The target is a YfiR family protein from Vibrio.

Target sequence: MVHFRGLHRLLMMLGWFCYSVPAFAQYSDDDLKSVYLFRFAMLAEWPESGDVSAKEYCVARDSQVGDGLKKIVEAKLGGQAFYNAETMSSASTCHILYIESASAALISQLKSQFPHALLIGNGMQFINLGGMIAFIRVNNRIKPLISTAHVKQSGINLRSQLLSVAEIVGVDL

Starting minibinder sequence: MNQSQEELREKLEELVRRYGERLEASGNRDDFLILLADILEEYDDLDEYVLDRDGFREAMALIAEEARERDRRERRSQ

Predicted complex (target, then binder):
Amino acid sequence: MVHFRGLHRLLMMLGWFCYSVPAFAQYSDDDLKSVYLFRFAMLAEWPESGDVSAKEYCVARDSQVGDGLKKIVEAKLGGQAFYNAETMSSASTCHILYIESASAALISQLKSQFPHALLIGNGMQFINLGGMIAFIRVNNRIKPLISTAHVKQSGINLRSQLLSVAEIVGVDL
Amino acid sequence: MNQSQEELREKLEELVRRYGERLEASGNRDDFLILLADILEEYDDLDEYVLDRDGFREAMALIAEEARERDRRERRSQ
């Protein structure tokens, strides 16, 4: 009798559930992309870039996505793991390399400088220019579009979890 | 309800128990982004819900509604 009420006091925190749910629903597409970039590092392996180095998060140009990624990386790993356009020359691999707006020339330059980087950008044209993962909109959702051929050419292995939530272009998995 | 739907619900209820106070206290986007990253590090199989803005909101709403329904039933049963 009385002790059922004790359990319901935790559940009667309904006010925080209601207030918290709207907060979740209000994050932007750029916020979601920032979280994706951090998650890609957890779901990929770089066997050809050297074994034990800490992963490097690089952003080639200023962007809201880059700012969000920087906040995550600083909180989780410390500031030394994040590189912007001015500090990328000191990075060795740039395991995660985000390019907000890319040209064929920039992609070619970055692939030469960081041959094992996972290159992430926006839109199908990014893939066509040699990129590896592009954020696209499918049914009003942001999703990664992955070129498995371009990923393999860079010596990067992706865990099946990433491939199960992404759109795929190229050869079968 | 089938077995995989029940397992999903149990994981989402655990998520609410473990992260609920941080969710309630989150007042800005930086804290929220860090929270999502923490959840993704902890749970290997919630990517499609955490990274699906509408799906995550719907799942949390279902859990909250079910908690209210259980409370209403227990009040009526004394």

All structures and binding effects described here are computed, not measured.

What do the binder replacements D44->E in helix 3 and D71->A in helix 4 do?

Prediction: The variant ranks lower than the start, which remains the current lead. D44 forms a salt bridge with target R159, whereas the longer E44 only grazes it, and the binder shifts. Position 71 is off the interface, so the lost bridge is the likelier cause, though neither replacement is tested alone.

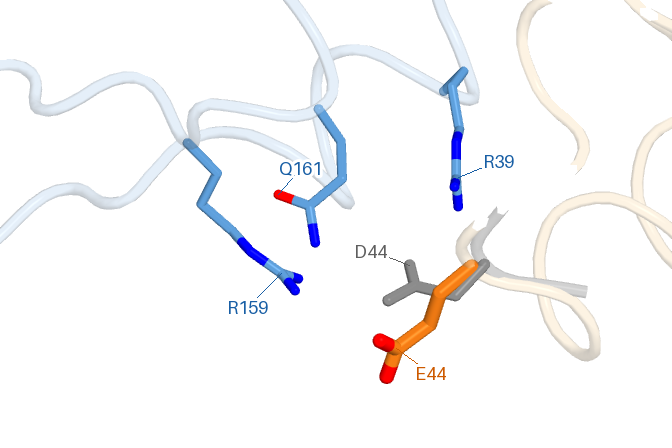
D44->E beside target R39, R159 and Q161, with the old side chain gray, the new one orange and target residues blue. Dashes in these pictures mark polar contacts in a single prediction; the discussion ignores those that don't recur across predictions.

How does D47->E, in helix 3, fare?

Prediction: It comes out far behind. Both acids form a salt bridge with target R39, so the contacts do not explain the loss. The binder moves, perhaps to accommodate the extra methylene.

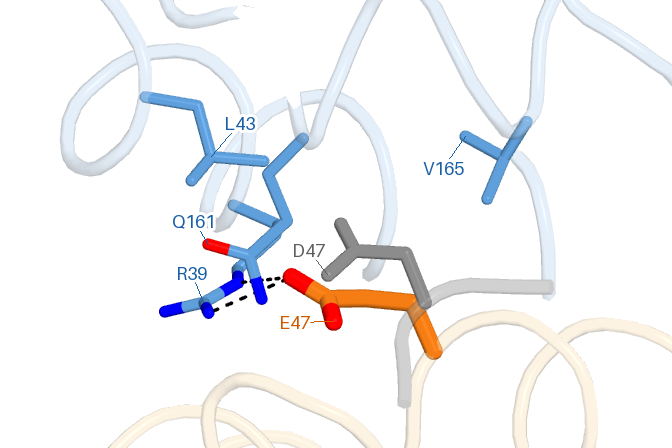
D47->E with target R39, L43, Q161 and V165.

What about D47->F with G20->Y in helix 1?

Prediction: Binding is expected to weaken. F47 gives up the salt bridge to lie against target Y36, R39, L43 and V165, and binder L51 leaves target L32. Position 20 makes no lasting contact. Together with the glutamate result, this suggests that position 47 suits a short acid, although Y20 may contribute.

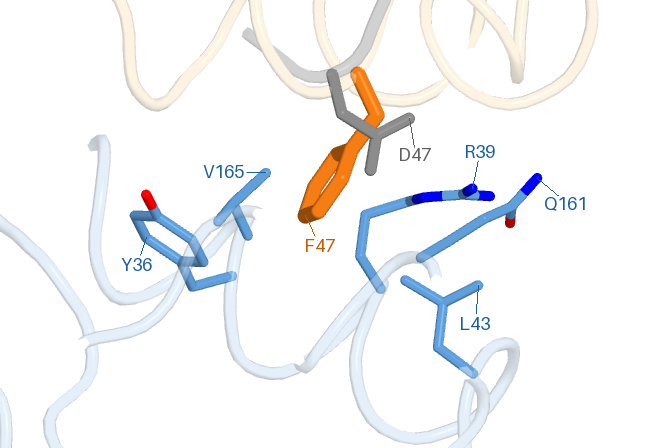
D47->F near target Y36, R39, L43 and V165, with the old binder overlaid on the new pose.

What follows from D38->S in helix 2?

Prediction: This variant ranks higher and becomes the current lead. The salt bridge to target K76 gives way to a hydrogen bond from the serine hydroxyl. The binder resettles, bringing its L40 and D47 against target Y36 while L51 leaves target L32 and V35. The gain may owe more to this repositioning than to the new bond.

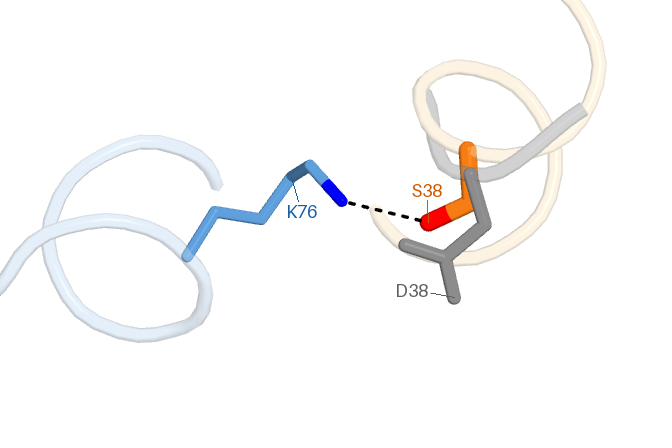
D38->S beside target K76.

What is the effect of D52->I, in the loop before helix 4, with R57->K in that helix?

Prediction: The pair ranks far lower, and the binder cannot be placed reliably. In the current lead, D52 forms a salt bridge with target R141, and R57 rests against target F24 and A25. Isoleucine cannot supply that charge pairing, a plausible cause, but the lysine may share responsibility.

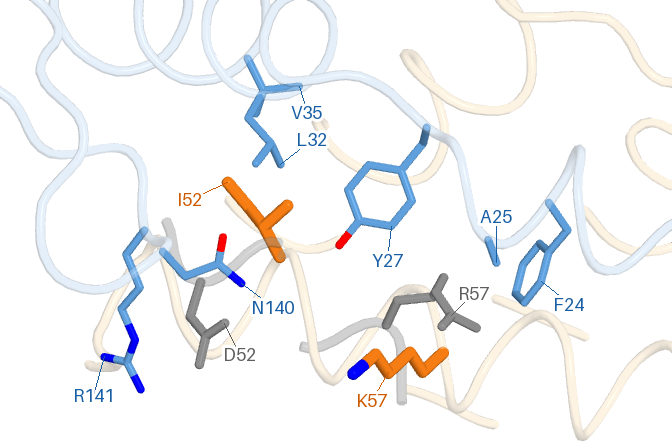
D52->I and R57->K with target F24, A25, N140 and R141.

How do the loop replacements L23->M, S26->D and D52->T compare?

Prediction: Predicted binding is reduced. T52 only brushes target L32 and R141, without the salt bridge. M23 loses leucine's contact with target F24, and D26 loses serine's faint one with target A23. The effects cannot be separated, but again a variant lacking the acid at 52 falls behind.

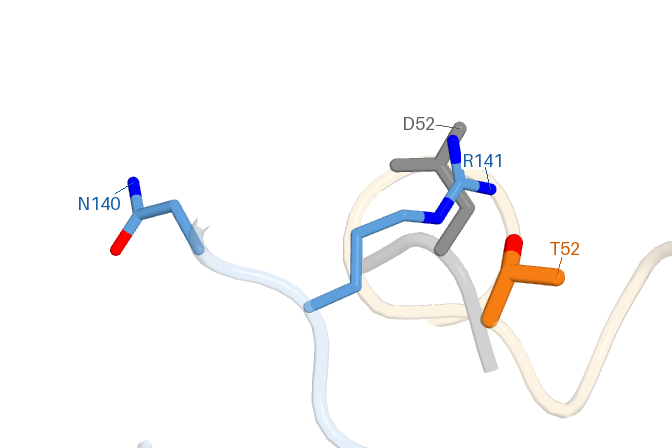
D52->T near target N140 and R141.

What happens with D30->T and L36->M, both in helix 2?

Prediction: The variant comes out behind. T30 still touches target K71 and M36 still touches target V35, so local contacts explain little. The binder shifts, however, and its L40 and D47 part from target Y36.

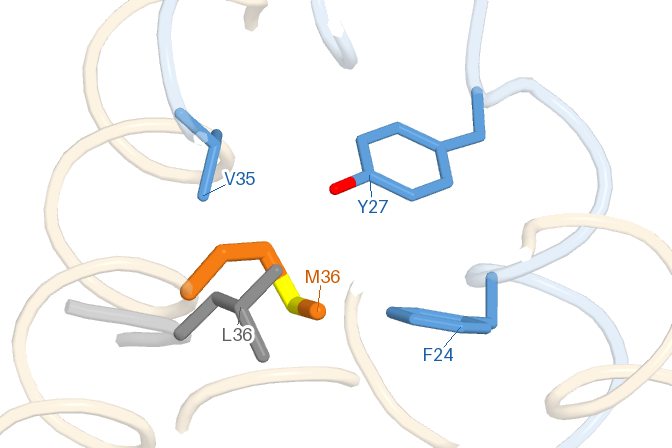
L36->M with target F24, Y27 and V35, the old binder overlaid on the new pose.

And L36->M alone?

Prediction: The ranking is about level, so L36 stays. Methionine, another flexible hydrophobic residue, covers target V35 as leucine does. The previous loss therefore probably stems from T30 or from the combination.

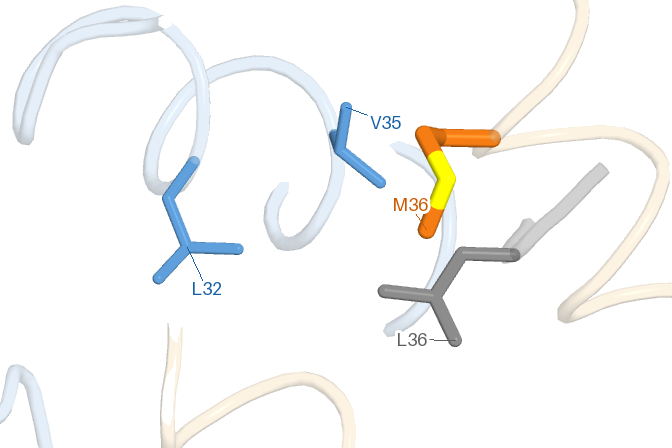
L36->M beside target L32 and V35.

What does R29->F do in helix 2?

Prediction: It is predicted to weaken binding greatly. R29 forms a salt bridge with target D31 and a hydrogen bond to the backbone of target Q64. Phenylalanine lies against target Y27 and D31 but can make neither bond. Setting a nonpolar ring beside a carboxylate that has lost its partner is probably costly.

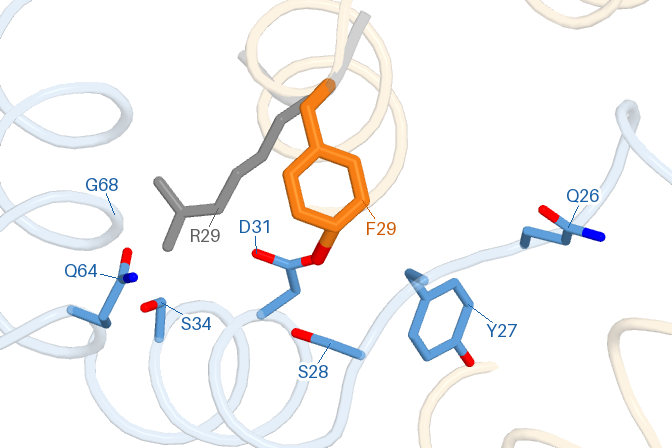
R29->F among target Y27, D31 and Q64.

How does L23->M in the loop fare with R57->Q in helix 4?

Prediction: The pair comes out ahead and is now the current lead. Q57 trades arginine's contacts with target F24 and A25 for a place against target Y27, hydrogen bonding to its backbone. M23 lets go of target F24, and binder R29 also reaches Y27. The glutamine amide is a good partner for exposed backbone and may drive the gain, though it is not tested alone.

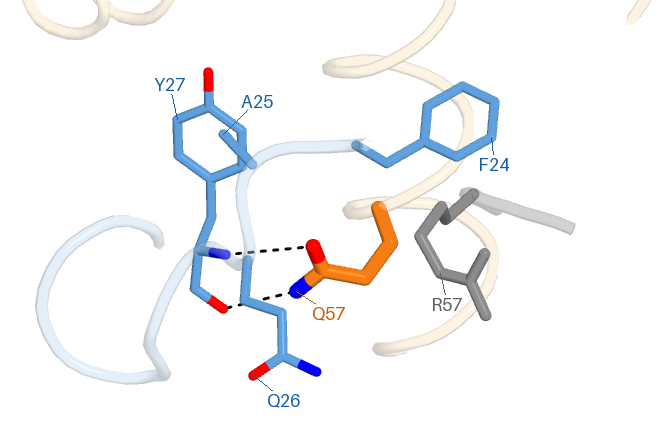
R57->Q with target F24, A25, Q26 and Y27.

What results from L51->I in the loop, plus R53->K and A61->E in helix 4?

Prediction: This variant ranks much lower. I51 keeps contact with target Y36 and V165 and adds P144, but loses leucine's backbone hydrogen bond with target I142. K53 retains the salt bridge to target D29 while losing a backbone bond with target N140. E61 newly meets target F24. Looser backbone pairing may explain the drop, but no single replacement can be blamed.

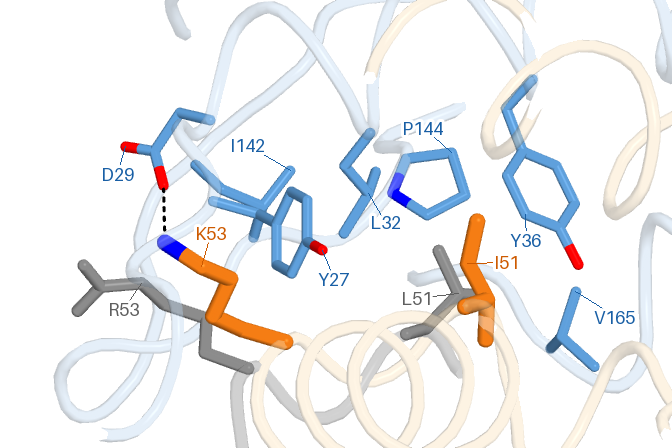
L51->I and R53->K near target D29, Y36, I142, P144 and V165.

What about L40->A in helix 2 with L51->G in the loop?

Prediction: The variant falls far behind, with no dependable placement on the target. In the current lead, L40 lies against target Y36 and R39, and L51 against target Y36 and V165. Trimming both leucines probably removes important hydrophobic burial, and glycine may also loosen the loop.

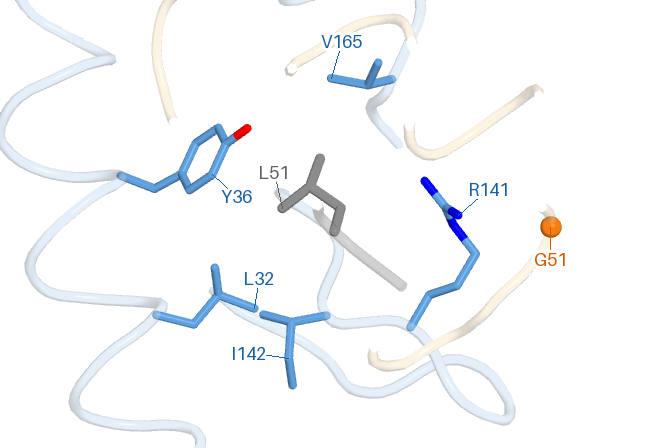
L51->G near target L32, Y36, I142 and V165, with the variant overlaid on the earlier pose.

What does A61->S, in helix 4, change?

Prediction: It ranks lower. A61 has no lasting target contact, and S61 only skims target P22, A23 and F24. The binder shifts, its R29 leaving target Y27 and its D44 losing a backbone hydrogen bond to target Q161. The serine's own contacts offer no clear reason.

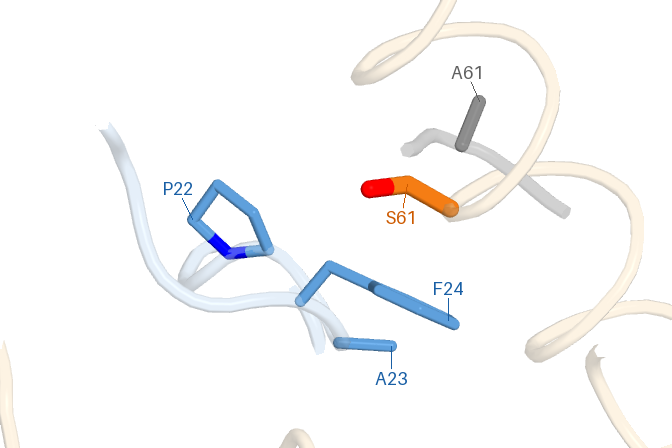
A61->S near target P22, A23 and F24, with the old binder overlaid on the new pose.

How do A37->T in helix 2, D45->E in helix 3 and R53->Q in helix 4 fare together?

Prediction: They are predicted to strengthen binding, and the variant becomes the current lead. Where alanine hardly reaches the target, T37 fits against its V35, F38 and I72 and hydrogen bonds to its K76, as suits a side chain with both a methyl and a hydroxyl. Q53 replaces the salt bridge to target D29 with a hydrogen bond, bonds to the backbone of target I142, and removes a positive charge from beside target R137. E45 merely grazes target Q161. T37 and Q53 are plausible contributors, but neither is isolated.

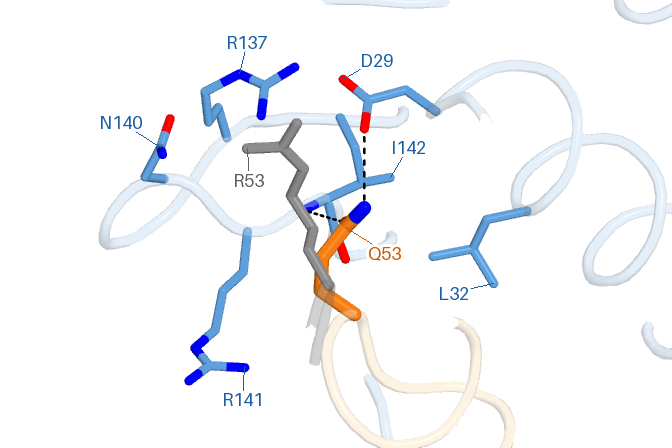
R53->Q with target D29, R137, N140, R141 and I142.

What is the effect of D30->F in helix 2?

Prediction: Predicted binding is essentially unchanged, and D30 stays. The ring gives up a salt bridge with target K71 but rests against target G68 and K71. The added surface contact may offset the lost charge pair.

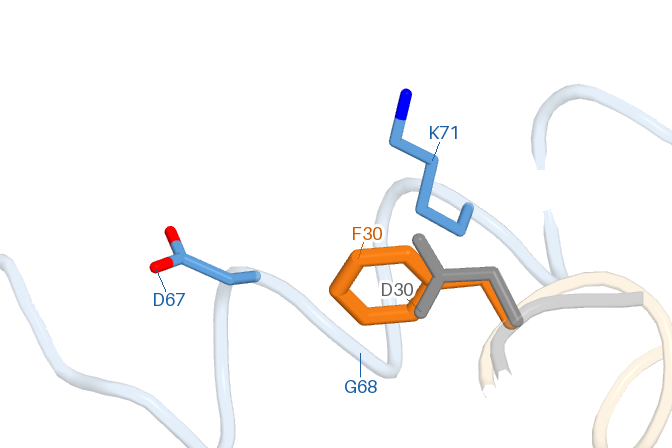
D30->F beside target D67, G68 and K71.

What if D30->F is combined with S38->D, also in helix 2?

Prediction: The variant roughly ties with the current lead and is not kept. F30 sits as before, and D38 restores the salt bridge to target K76. Serine's earlier advantage thus seems to depend on the surrounding sequence.

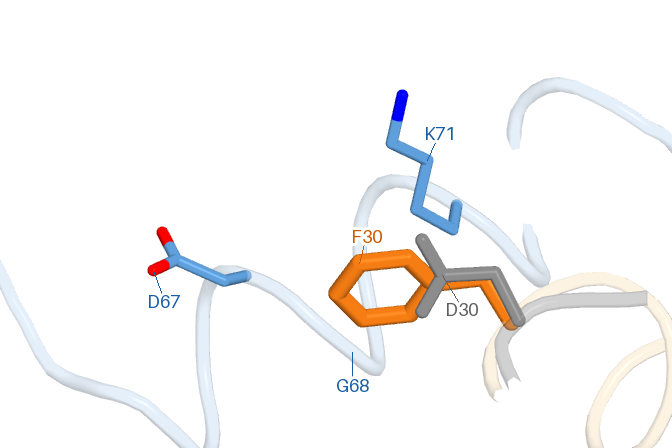
D30->F in the paired variant, with target D67, G68 and K71.

How does A61->S in helix 4 fare on the current lead?

Prediction: It ranks about the same, so A61 remains. Both side chains only brush target Y27. The earlier penalty probably reflects how that binder shifted, rather than a fixed need for alanine.

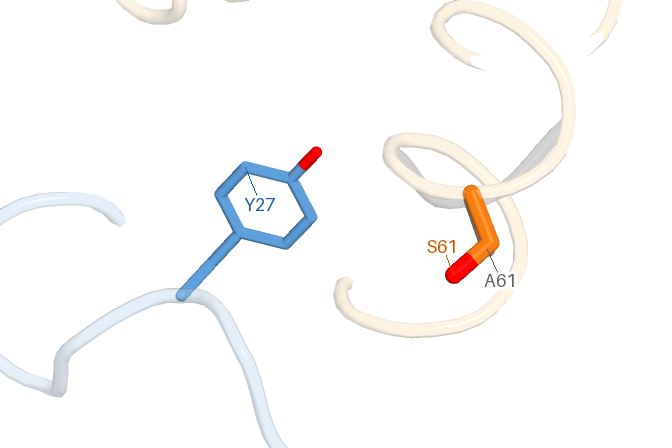
A61->S beside target Y27.

The best design carries L23->M, A37->T, D38->S, D45->E, R53->Q and R57->Q. It ranks far above the start, and its interface is predicted with confidence.

Final sequence: MNQSQEELREKLEELVRRYGERMEASGNRDDFLILLTSILEEYDELDEYVLDQDGFQEAMALIAEEARERDRRERRSQ

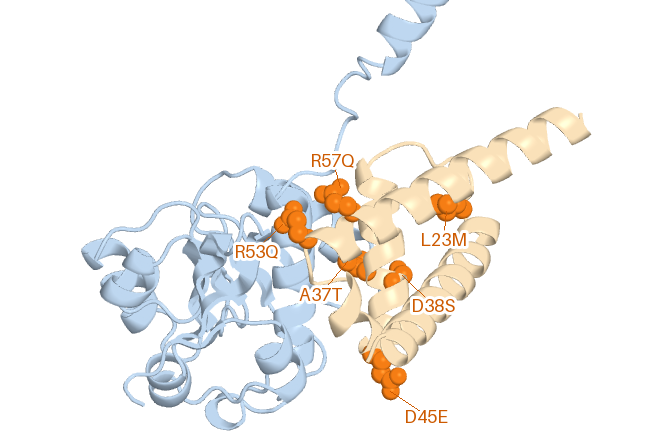
The final complex, with the target pale blue, the binder pale orange and side chains that differ from the start as orange spheres.

The predictions favor a binder that grips this target through helix 2 and the stretch from helix 3 into helix 4. The best-supported charged positions are binder R29, facing target D31, and the short acid D47, facing target R39. Evidence from combined replacements also favors aspartate at 52, opposite target R141, and at 44, near target Q161. Binder E41 and D54 form further modelled salt bridges, to target K76 and R141, but are untested.

Among hydrophobic contacts, the predictions favor keeping binder L40 and L51 around target Y36 and R39. Binder L33, I34 and F56, also untested, lie against target I72, A75 and Y27 respectively. Neutral hydrogen bonders feature in the improved variants: threonine at 37 and serine at 38 by target K76, and glutamines at 53 and 57 reaching the backbone of target I142 and Y27. Binder positions 30, 36 and 61 tolerate some change, depending on context.

The predictions argue against an aromatic at 29, lengthening the acids at 44 or 47, removing the charge at 52, and shrinking both leucines at 40 and 51. Even a replacement that preserves charge can be costly in these models.